A nanobody against a Flavobacteriaceae Rha family transcriptional regulator

The site on this Rha family transcriptional regulator posed a problem of mixed chemistry. Helical segments rich in charged side chains lay beside strands where leucine, proline and tyrosine offered nonpolar surface, so a binder had to accommodate both. Every effect on binding below was a computed judgment of a predicted structure, and nothing was measured.

Target sequence: MATMDITLINDCITSRDLAEFTRKRHSDVLRDIREMEKSWKNYTKRSFSLSDYNDRTGRKQPMYKLEKREILFILSKYDDELRAMIIIRLDHLEQKEKERVRIMEIELSYVDNRSDIEERHPKRKW

Starting nanobody: QVQLQESGGGLVQAGGSLRLSCTVSGRTGDNFALGWFRQAAGKGREFVAAMIWRTGSTYHTDSVKGRFTISKDSAKNTMYLQMNSLKPEDTAVYYCAHVDEVGDLYPEENYDNWGQGTQVTVSS

Computed backbone of the complex, before any changes:
């Protein structure tokens, strides 16, 4: 089974590429993407992009063209490890953001104290 | 419930033009396709053209490329089929069809809702 490193995706991929990576029929992937688009659009207010390909008989056929976030959303349905990785990464980023905000609040407190004290008695801890 | 109403059929001389209309009502999805099919006397329905509504992407059978143009007016929820350089072999009942998904647009069995059809007759 082909394995794709999601963290290295910088370009769009197609629903046909997804079918190959997941070893599913393209028609099954299209049906899944259509169903998942309902939630995606309801939350993000955006629809997935469409594109075309020529099938092996030379006829033009529609398909989806997906950006990184859309790929992650769709593939997390099929890949439990990917879904877990996304959740853990989100938690890690949220903790980093809480720490960044806490540090900024501490620094603003020192600036306020320094301004008060520097008017009468300057003080700076670093 | 999706409902389709065709109009614009009639009798025309070979080399002439007609424009068919298909008005769509009762849509529930925003990701759908509309197609035109035709059925000549004694034959099955065959694919003519289709479009993906939200993008305007169009698909045509080879025999009508360059002669037929599919278009839409989103404000009127209407798809059009402009048929130019008509030939007697274009004589058929033309049907509008609707499907609520991206997929293979060519097989008639992939479409869920159908209009009543409008007769186009091209005289020699």
């Amino acid at each position: 089974m082909a394995t794709m490193d999601i963290t290295l995706i910088n370009d769009c991929i197609t629903s046909r590429d997804l079918a190959e990576f997941t070893r599913k029929r393209h028609s099954d992937v299209l049906r899944d993407i259509r169903e998942m688009e309902k939630s995606w659009k309801n939350y993000t207010k955006r629809s997935f992009s469409l594109s075309d390909y020529n099938d092996r008989t030379g006829r033009k056929q529609p398909m989806y063209k997906l950006e990184k976030r859309e790929i992650l959303f769709i593939l997390s349905k099929y890949d439990d490890e990917l879904r877990a990785m996304i959740i853990i990464r989100l938690d890690h980023l949220e903790q980093k953001e809480k720490e960044r905000v806490r540090i900024m609040e501490i620094e603003l407190s020192y600036v306020d104290n320094r301004s008060d004290i520097e008017e009468r008695h300057p003080k700076r801890k670093w | 419930q999706v409902q389709l109403q065709e109009s614009g059929g009639g009798l025309v001389q070979a080399g002439g033009s007609l424009r068919l209309s298909c008005t769509v009502s009762g849509r529930t999805g925003d990701n759908f396709a509309l197609g035109w099919f035709r059925q000549a006397a004694g034959k099955g329905r065959e694919f003519v053209a289709a479009m993906i509504w939200r993008t305007g992407s169009t698909y045509h059978t080879d025999s009508v490329k360059g002669r037929f143009t599919i278009s839409k007016d989103s404000a009127k929820n209407t798809m059009y089929l402009q048929m130019n350089s008509l030939k007697p072999e274009d004589t058929a009942v033309y049907y509008c069809a609707h499907v609520d998904e991206v997929g293979d647009l060519y097989p008639e069995e992939n479409y869920d809702n159908w209009g009543q059809g409008t007769q186009v007759t091209v005289s020699s």

Residues were numbered sequentially along each chain, without an antibody numbering scheme. Each design was built on and compared with the reference, the best design up to that point.

Relative to the starting nanobody, threonine in place of Gly103 in CDR3 was predicted to strengthen the interaction. Both residues only grazed the target's Leu30, Gln61 and Pro62, and the binder's Arg54 lost its salt bridge to target Glu37, so the contacts did not explain the gain. This design became the reference.

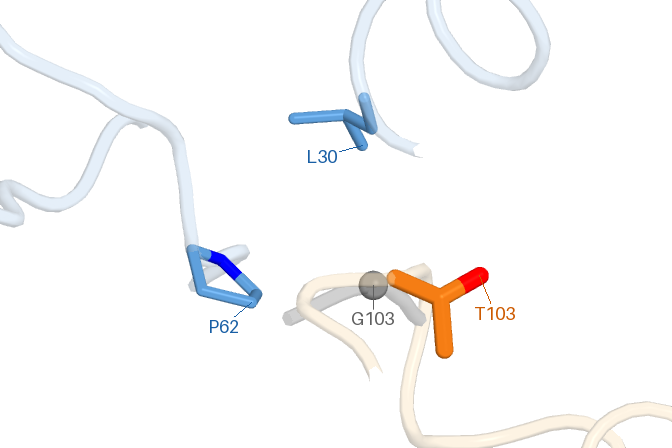
Threonine in place of Gly103 near target Leu30 and Pro62, with the old residue gray, the new one orange and the target blue. The close-ups each come from a single predicted structure, whose polar contacts are dashed; a bond that most other predictions lack is treated as absent in the text.

Aspartate in place of Asn31, phenylalanine in place of Tyr59, and leucine in place of both Glu101 and Asp104 sent predicted affinity sharply down, leaving no reliable pose. These residues had made polar contacts with the target's Glu37, Asp52, Arg34 and Gln61, respectively. Removing several polar partners was a plausible cause, but no single substitution could be blamed.

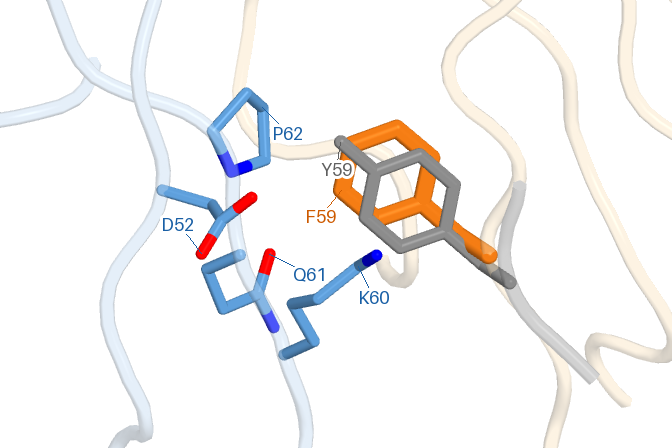
Phenylalanine in place of Tyr59, with target Asp52, Lys60, Gln61 and Pro62.

Predicted affinity after serine in place of Tyr59 alone was greatly reduced, and the binder could not be placed with confidence. This CDR2 tyrosine had hydrogen-bonded to the target's Asp52 and rested against Lys60, Gln61 and Pro62. Serine kept a hydroxyl on a much shorter side chain and apparently could not substitute in this setting.

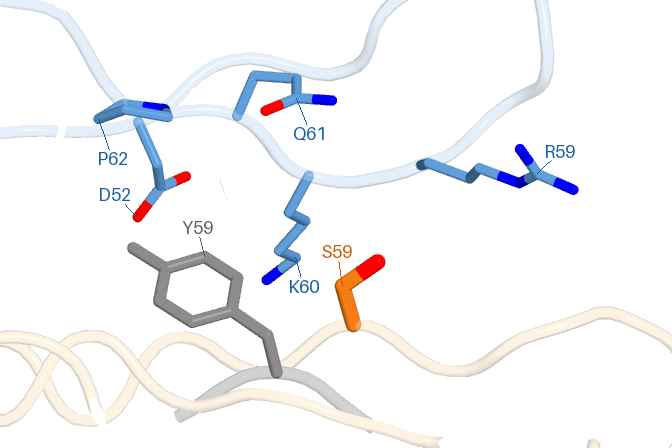
Serine in place of Tyr59, with target Asp52 and Arg59 through Pro62.

The model's verdict on asparagine in place of Asp104 was essentially unaltered binding. Both CDR3 side chains lay against the target's Gln61 and hydrogen-bonded to it, suggesting that this neutral partner did not need a charge opposite it. The reference kept aspartate.

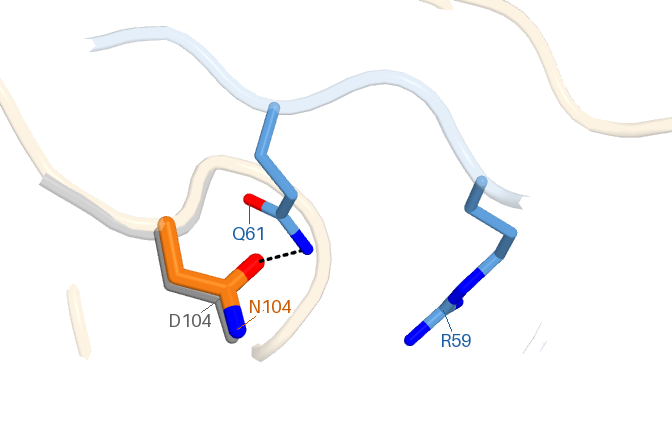
Asparagine in place of Asp104, with target Arg59 and Gln61.

Glutamine in place of Thr58 made the predicted interaction neither stronger nor weaker and was not kept. This CDR2 position hydrogen-bonded to the target's Lys60 through its own backbone, which either residue could supply.

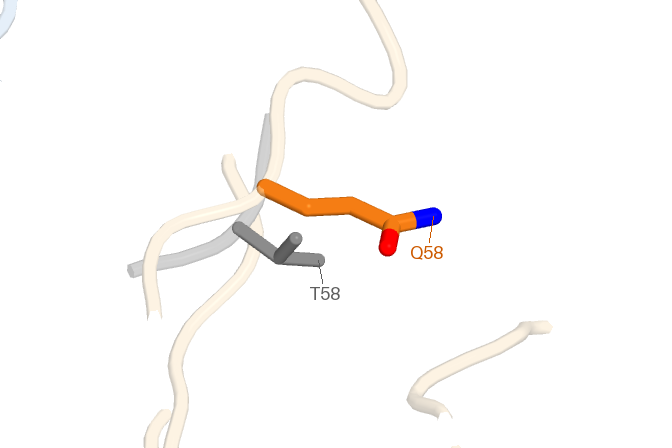
Glutamine in place of Thr58, with no target residue near enough to show.

Phenylalanine in place of Thr103 was flagged as lowering predicted affinity, and the pose became uncertain. Threonine had only brushed the target's Leu30, Gln61 and Pro62. A large ring may have been hard to accommodate at this point in the loop.

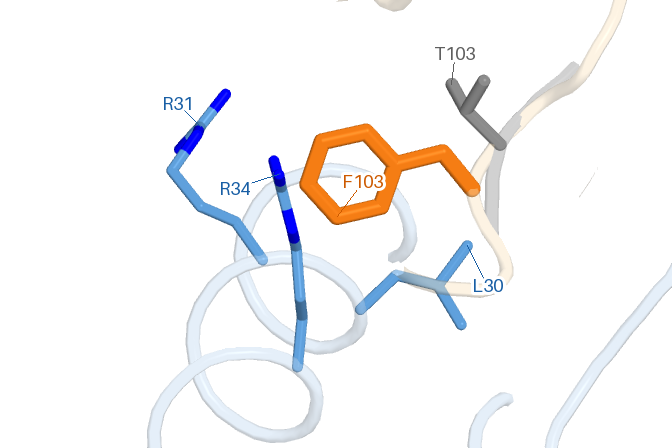
Phenylalanine in place of Thr103, with target Leu30, Arg31 and Arg34.

With tyrosine in place of Asp30, phenylalanine in place of Arg54 and arginine in place of Tyr106, predicted affinity fell steeply and no dependable pose emerged. Asp30 had formed a salt bridge with target Lys41, Arg54 had hydrogen-bonded to the backbone of target Phe48, and Tyr106 had lain against target Arg59 and Gln61. All three loops changed, so the cause could not be isolated.

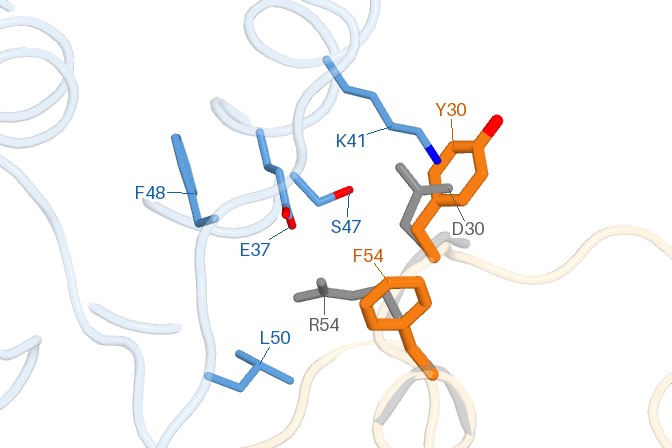
Tyrosine in place of Asp30 and phenylalanine in place of Arg54, overlaid on the earlier pose with target Glu37, Lys41, Ser47, Phe48 and Leu50.

For glutamate in place of Ile52, the model indicated severely impaired binding, without a settled pose. This CDR2 isoleucine had nestled against the target's Leu50 and Pro62. A carboxylate would probably give up water there without finding a compensating partner.

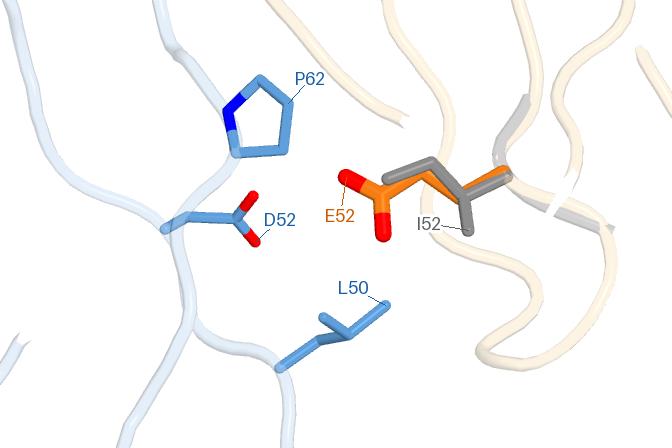
Glutamate in place of Ile52, overlaid on the earlier pose with target Leu50, Asp52 and Pro62.

Against the reference, leucine in place of Tyr106 made the predicted interaction far weaker and the placement unreliable. The CDR3 tyrosine had covered the target's Arg59 and Gln61 and hydrogen-bonded to the backbone of Lys60. A flat aromatic face likely suited those long polar side chains better than a branched aliphatic group.

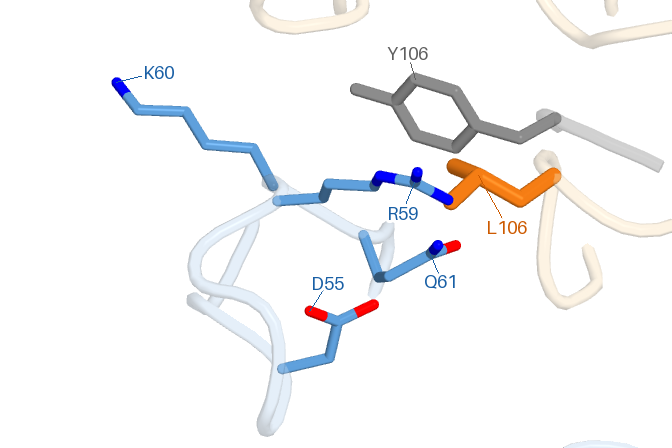
Leucine in place of Tyr106, with target Asp55, Arg59, Lys60 and Gln61.

Serine in place of Thr55, isoleucine in place of Val102 and glycine in place of Thr103 together raised predicted affinity. Ser55 made only glancing contact with target Leu50, while Ile102 kept target Pro62 but lost valine's contacts with Leu50, Met63 and Tyr64. The binder's Arg54 regained its salt bridge to target Glu37, though Asp30 lost its own to target Lys41. These mixed changes gave no clear explanation, and all three substitutions entered the reference.

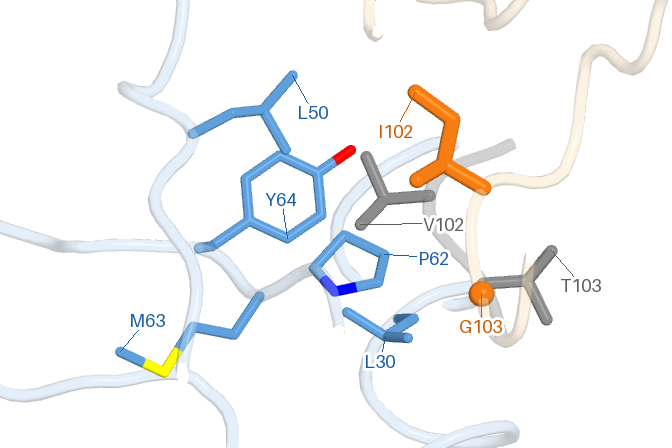
Isoleucine in place of Val102 and glycine in place of Thr103, with target Leu30, Leu50, Pro62, Met63 and Tyr64.

Predicted affinity after glutamine in place of Thr58, now on this reference, was about unchanged. The backbone hydrogen bond to target Lys60 persisted, while the binder's Leu105 slipped off target Pro62. The reference stood.

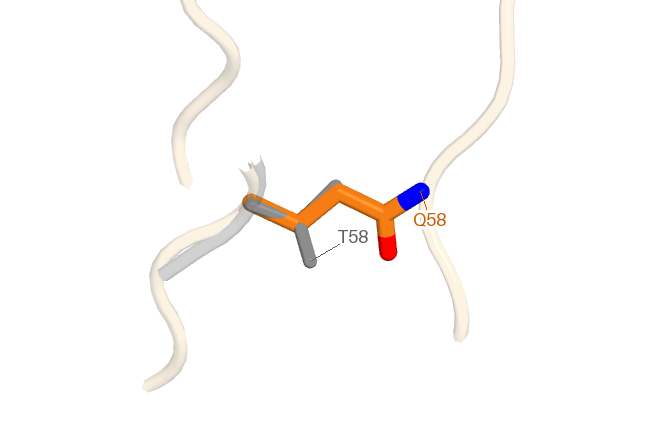
Glutamine in place of Thr58, with no target residue in drawing range.

For isoleucine in place of Asn31, glutamine in place of Thr58, tyrosine in place of Leu105 and proline in place of Glu108, the model returned improved binding. Position 31 in CDR1 gave up hydrogen bonds to the target's Arg34, Glu37 and Tyr64. Gln58 and Tyr105 kept their predecessors' contacts, and position 108 still had no steady one. The binder's Ile102 gained packing against target Leu30 and Tyr64, which may have helped. All four were carried forward, with none individually credited.

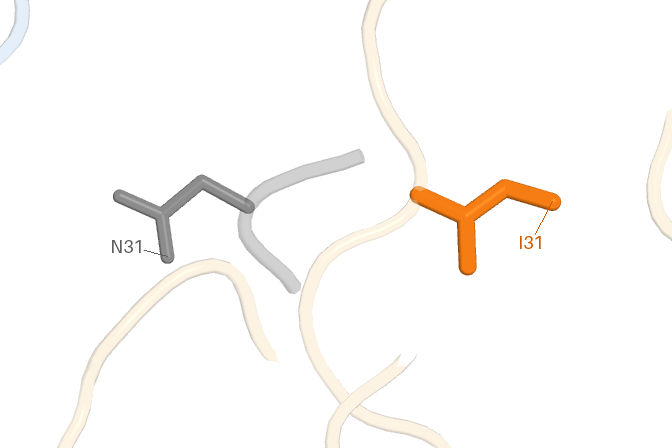
Isoleucine in place of Asn31, with the old binder overlaid on the new pose and no target residue close enough to show.

Relative to that reference, aspartate in place of Tyr59 left the predicted interaction about as strong. It still touched target Lys60 but lost Asp52, Gln61 and Pro62, while new contacts appeared elsewhere, including a salt bridge from binder Glu101 to target Arg31. The ring was therefore not always essential, and the contrast with serine might have reflected the charge or the altered background. Tyrosine was retained.

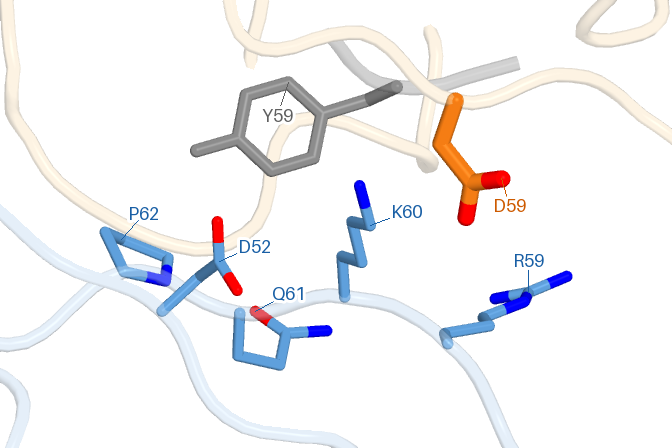
Aspartate in place of Tyr59, with target Asp52 and Arg59 through Pro62.

Threonine in place of Val99 moved predicted affinity up and joined the reference. Neither residue at this CDR3 position touched the target consistently, so the contacts offered no explanation. An effect on loop shape was possible.

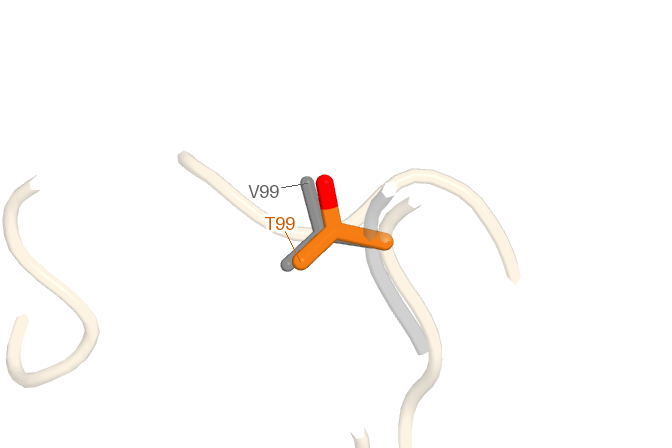
Threonine in place of Val99, with no target residue near enough to draw.

After proline in place of Gly103, predicted affinity was sharply reduced and no trustworthy pose remained. Glycine had only skimmed the target's Leu30, Gln61 and Pro62. Since threonine had also been accepted here, proline's constrained backbone was a likelier problem than merely having a side chain.

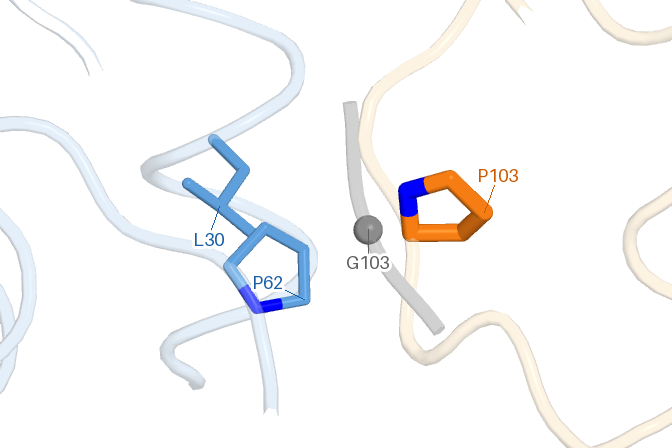
Proline in place of Gly103, with target Leu30 and Pro62.

Histidine in place of Arg54, methionine in place of Ser55 and aspartate in place of Tyr106 gave greatly impaired binding in the model, with no consistent placement. Arg54 had paired with target Glu37, Ser55 had touched target Leu50, and Tyr106 had lain on target Arg59. Losing the tyrosine may have sufficed, given the leucine result, but the effects were not separated.

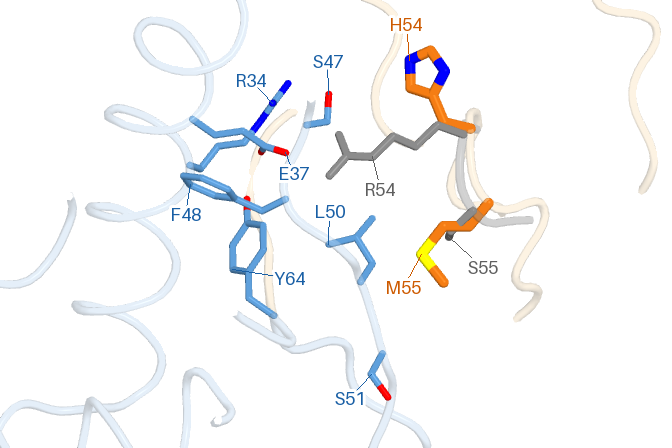
Histidine in place of Arg54 and methionine in place of Ser55, overlaid on the earlier pose with target residues including Glu37, Phe48 and Leu50.

Compared with the reference, phenylalanine in place of Ile102 made the predicted interaction far weaker. The ring kept the target's Leu30, Pro62 and Tyr64 and traded Arg34 for Leu50 and Met63, while binder Asp30 lost its salt bridge to target Lys41. These contacts did not fully explain the drop, though the extra bulk may have shifted the binder unfavorably.

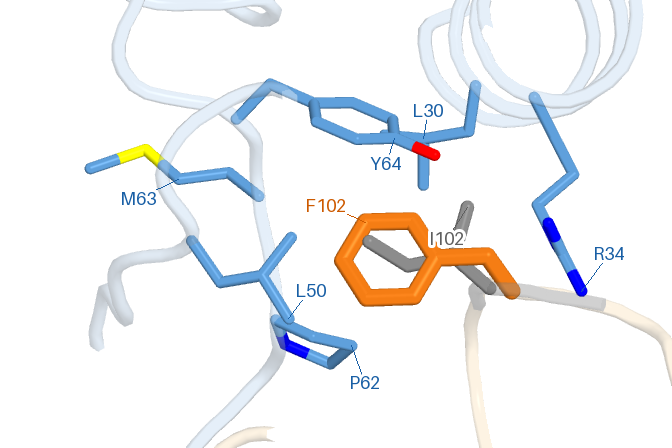
Phenylalanine in place of Ile102, with target Leu30, Arg34, Leu50, Pro62, Met63 and Tyr64.

The best design overall was the reference that gained Thr99. It also carried Ile31, Ser55, Gln58, Ile102, Tyr105 and Pro108, with position 103 back at glycine. Its predicted binding was far better than the start's, with moderate confidence in the interface.

Its sequence: QVQLQESGGGLVQAGGSLRLSCTVSGRTGDIFALGWFRQAAGKGREFVAAMIWRSGSQYHTDSVKGRFTISKDSAKNTMYLQMNSLKPEDTAVYYCAHTDEIGDYYPPENYDNWGQGTQVTVSS

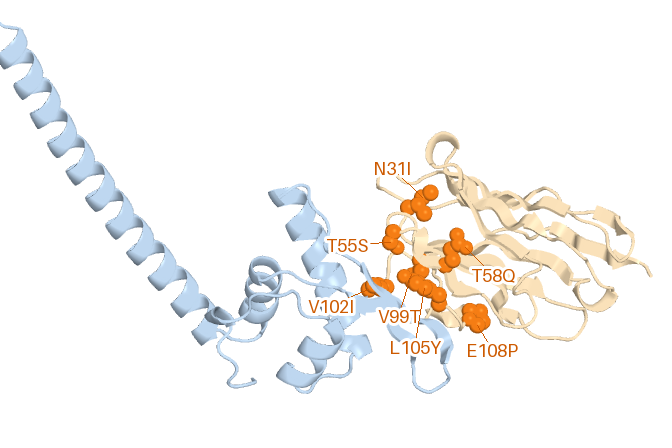
The final complex, with the target pale blue, the binder pale orange and side chains differing from the start as orange spheres.

For this target, the predictions favored nonpolar contacts bordered by polar partners. In the binder, that meant aliphatic Ile52 against target Leu50, valine or isoleucine at 102 against target Pro62 and Tyr64, and Tyr106 along target Arg59 and Lys60. The best design also paired Asp30, Arg54 and Asp100 with the target's Lys41, Glu37 and Arg34, respectively, although these salt bridges were never tested singly. Binder position 59 accepted tyrosine or, in one background, aspartate, position 104 accepted aspartate or asparagine, and position 58 worked through its backbone. Threonine was favored at 99, and glycine or threonine at 103. The predictions argued against glutamate at 52, serine at 59, phenylalanine at 102 or 103, proline at 103 and replacing Tyr106.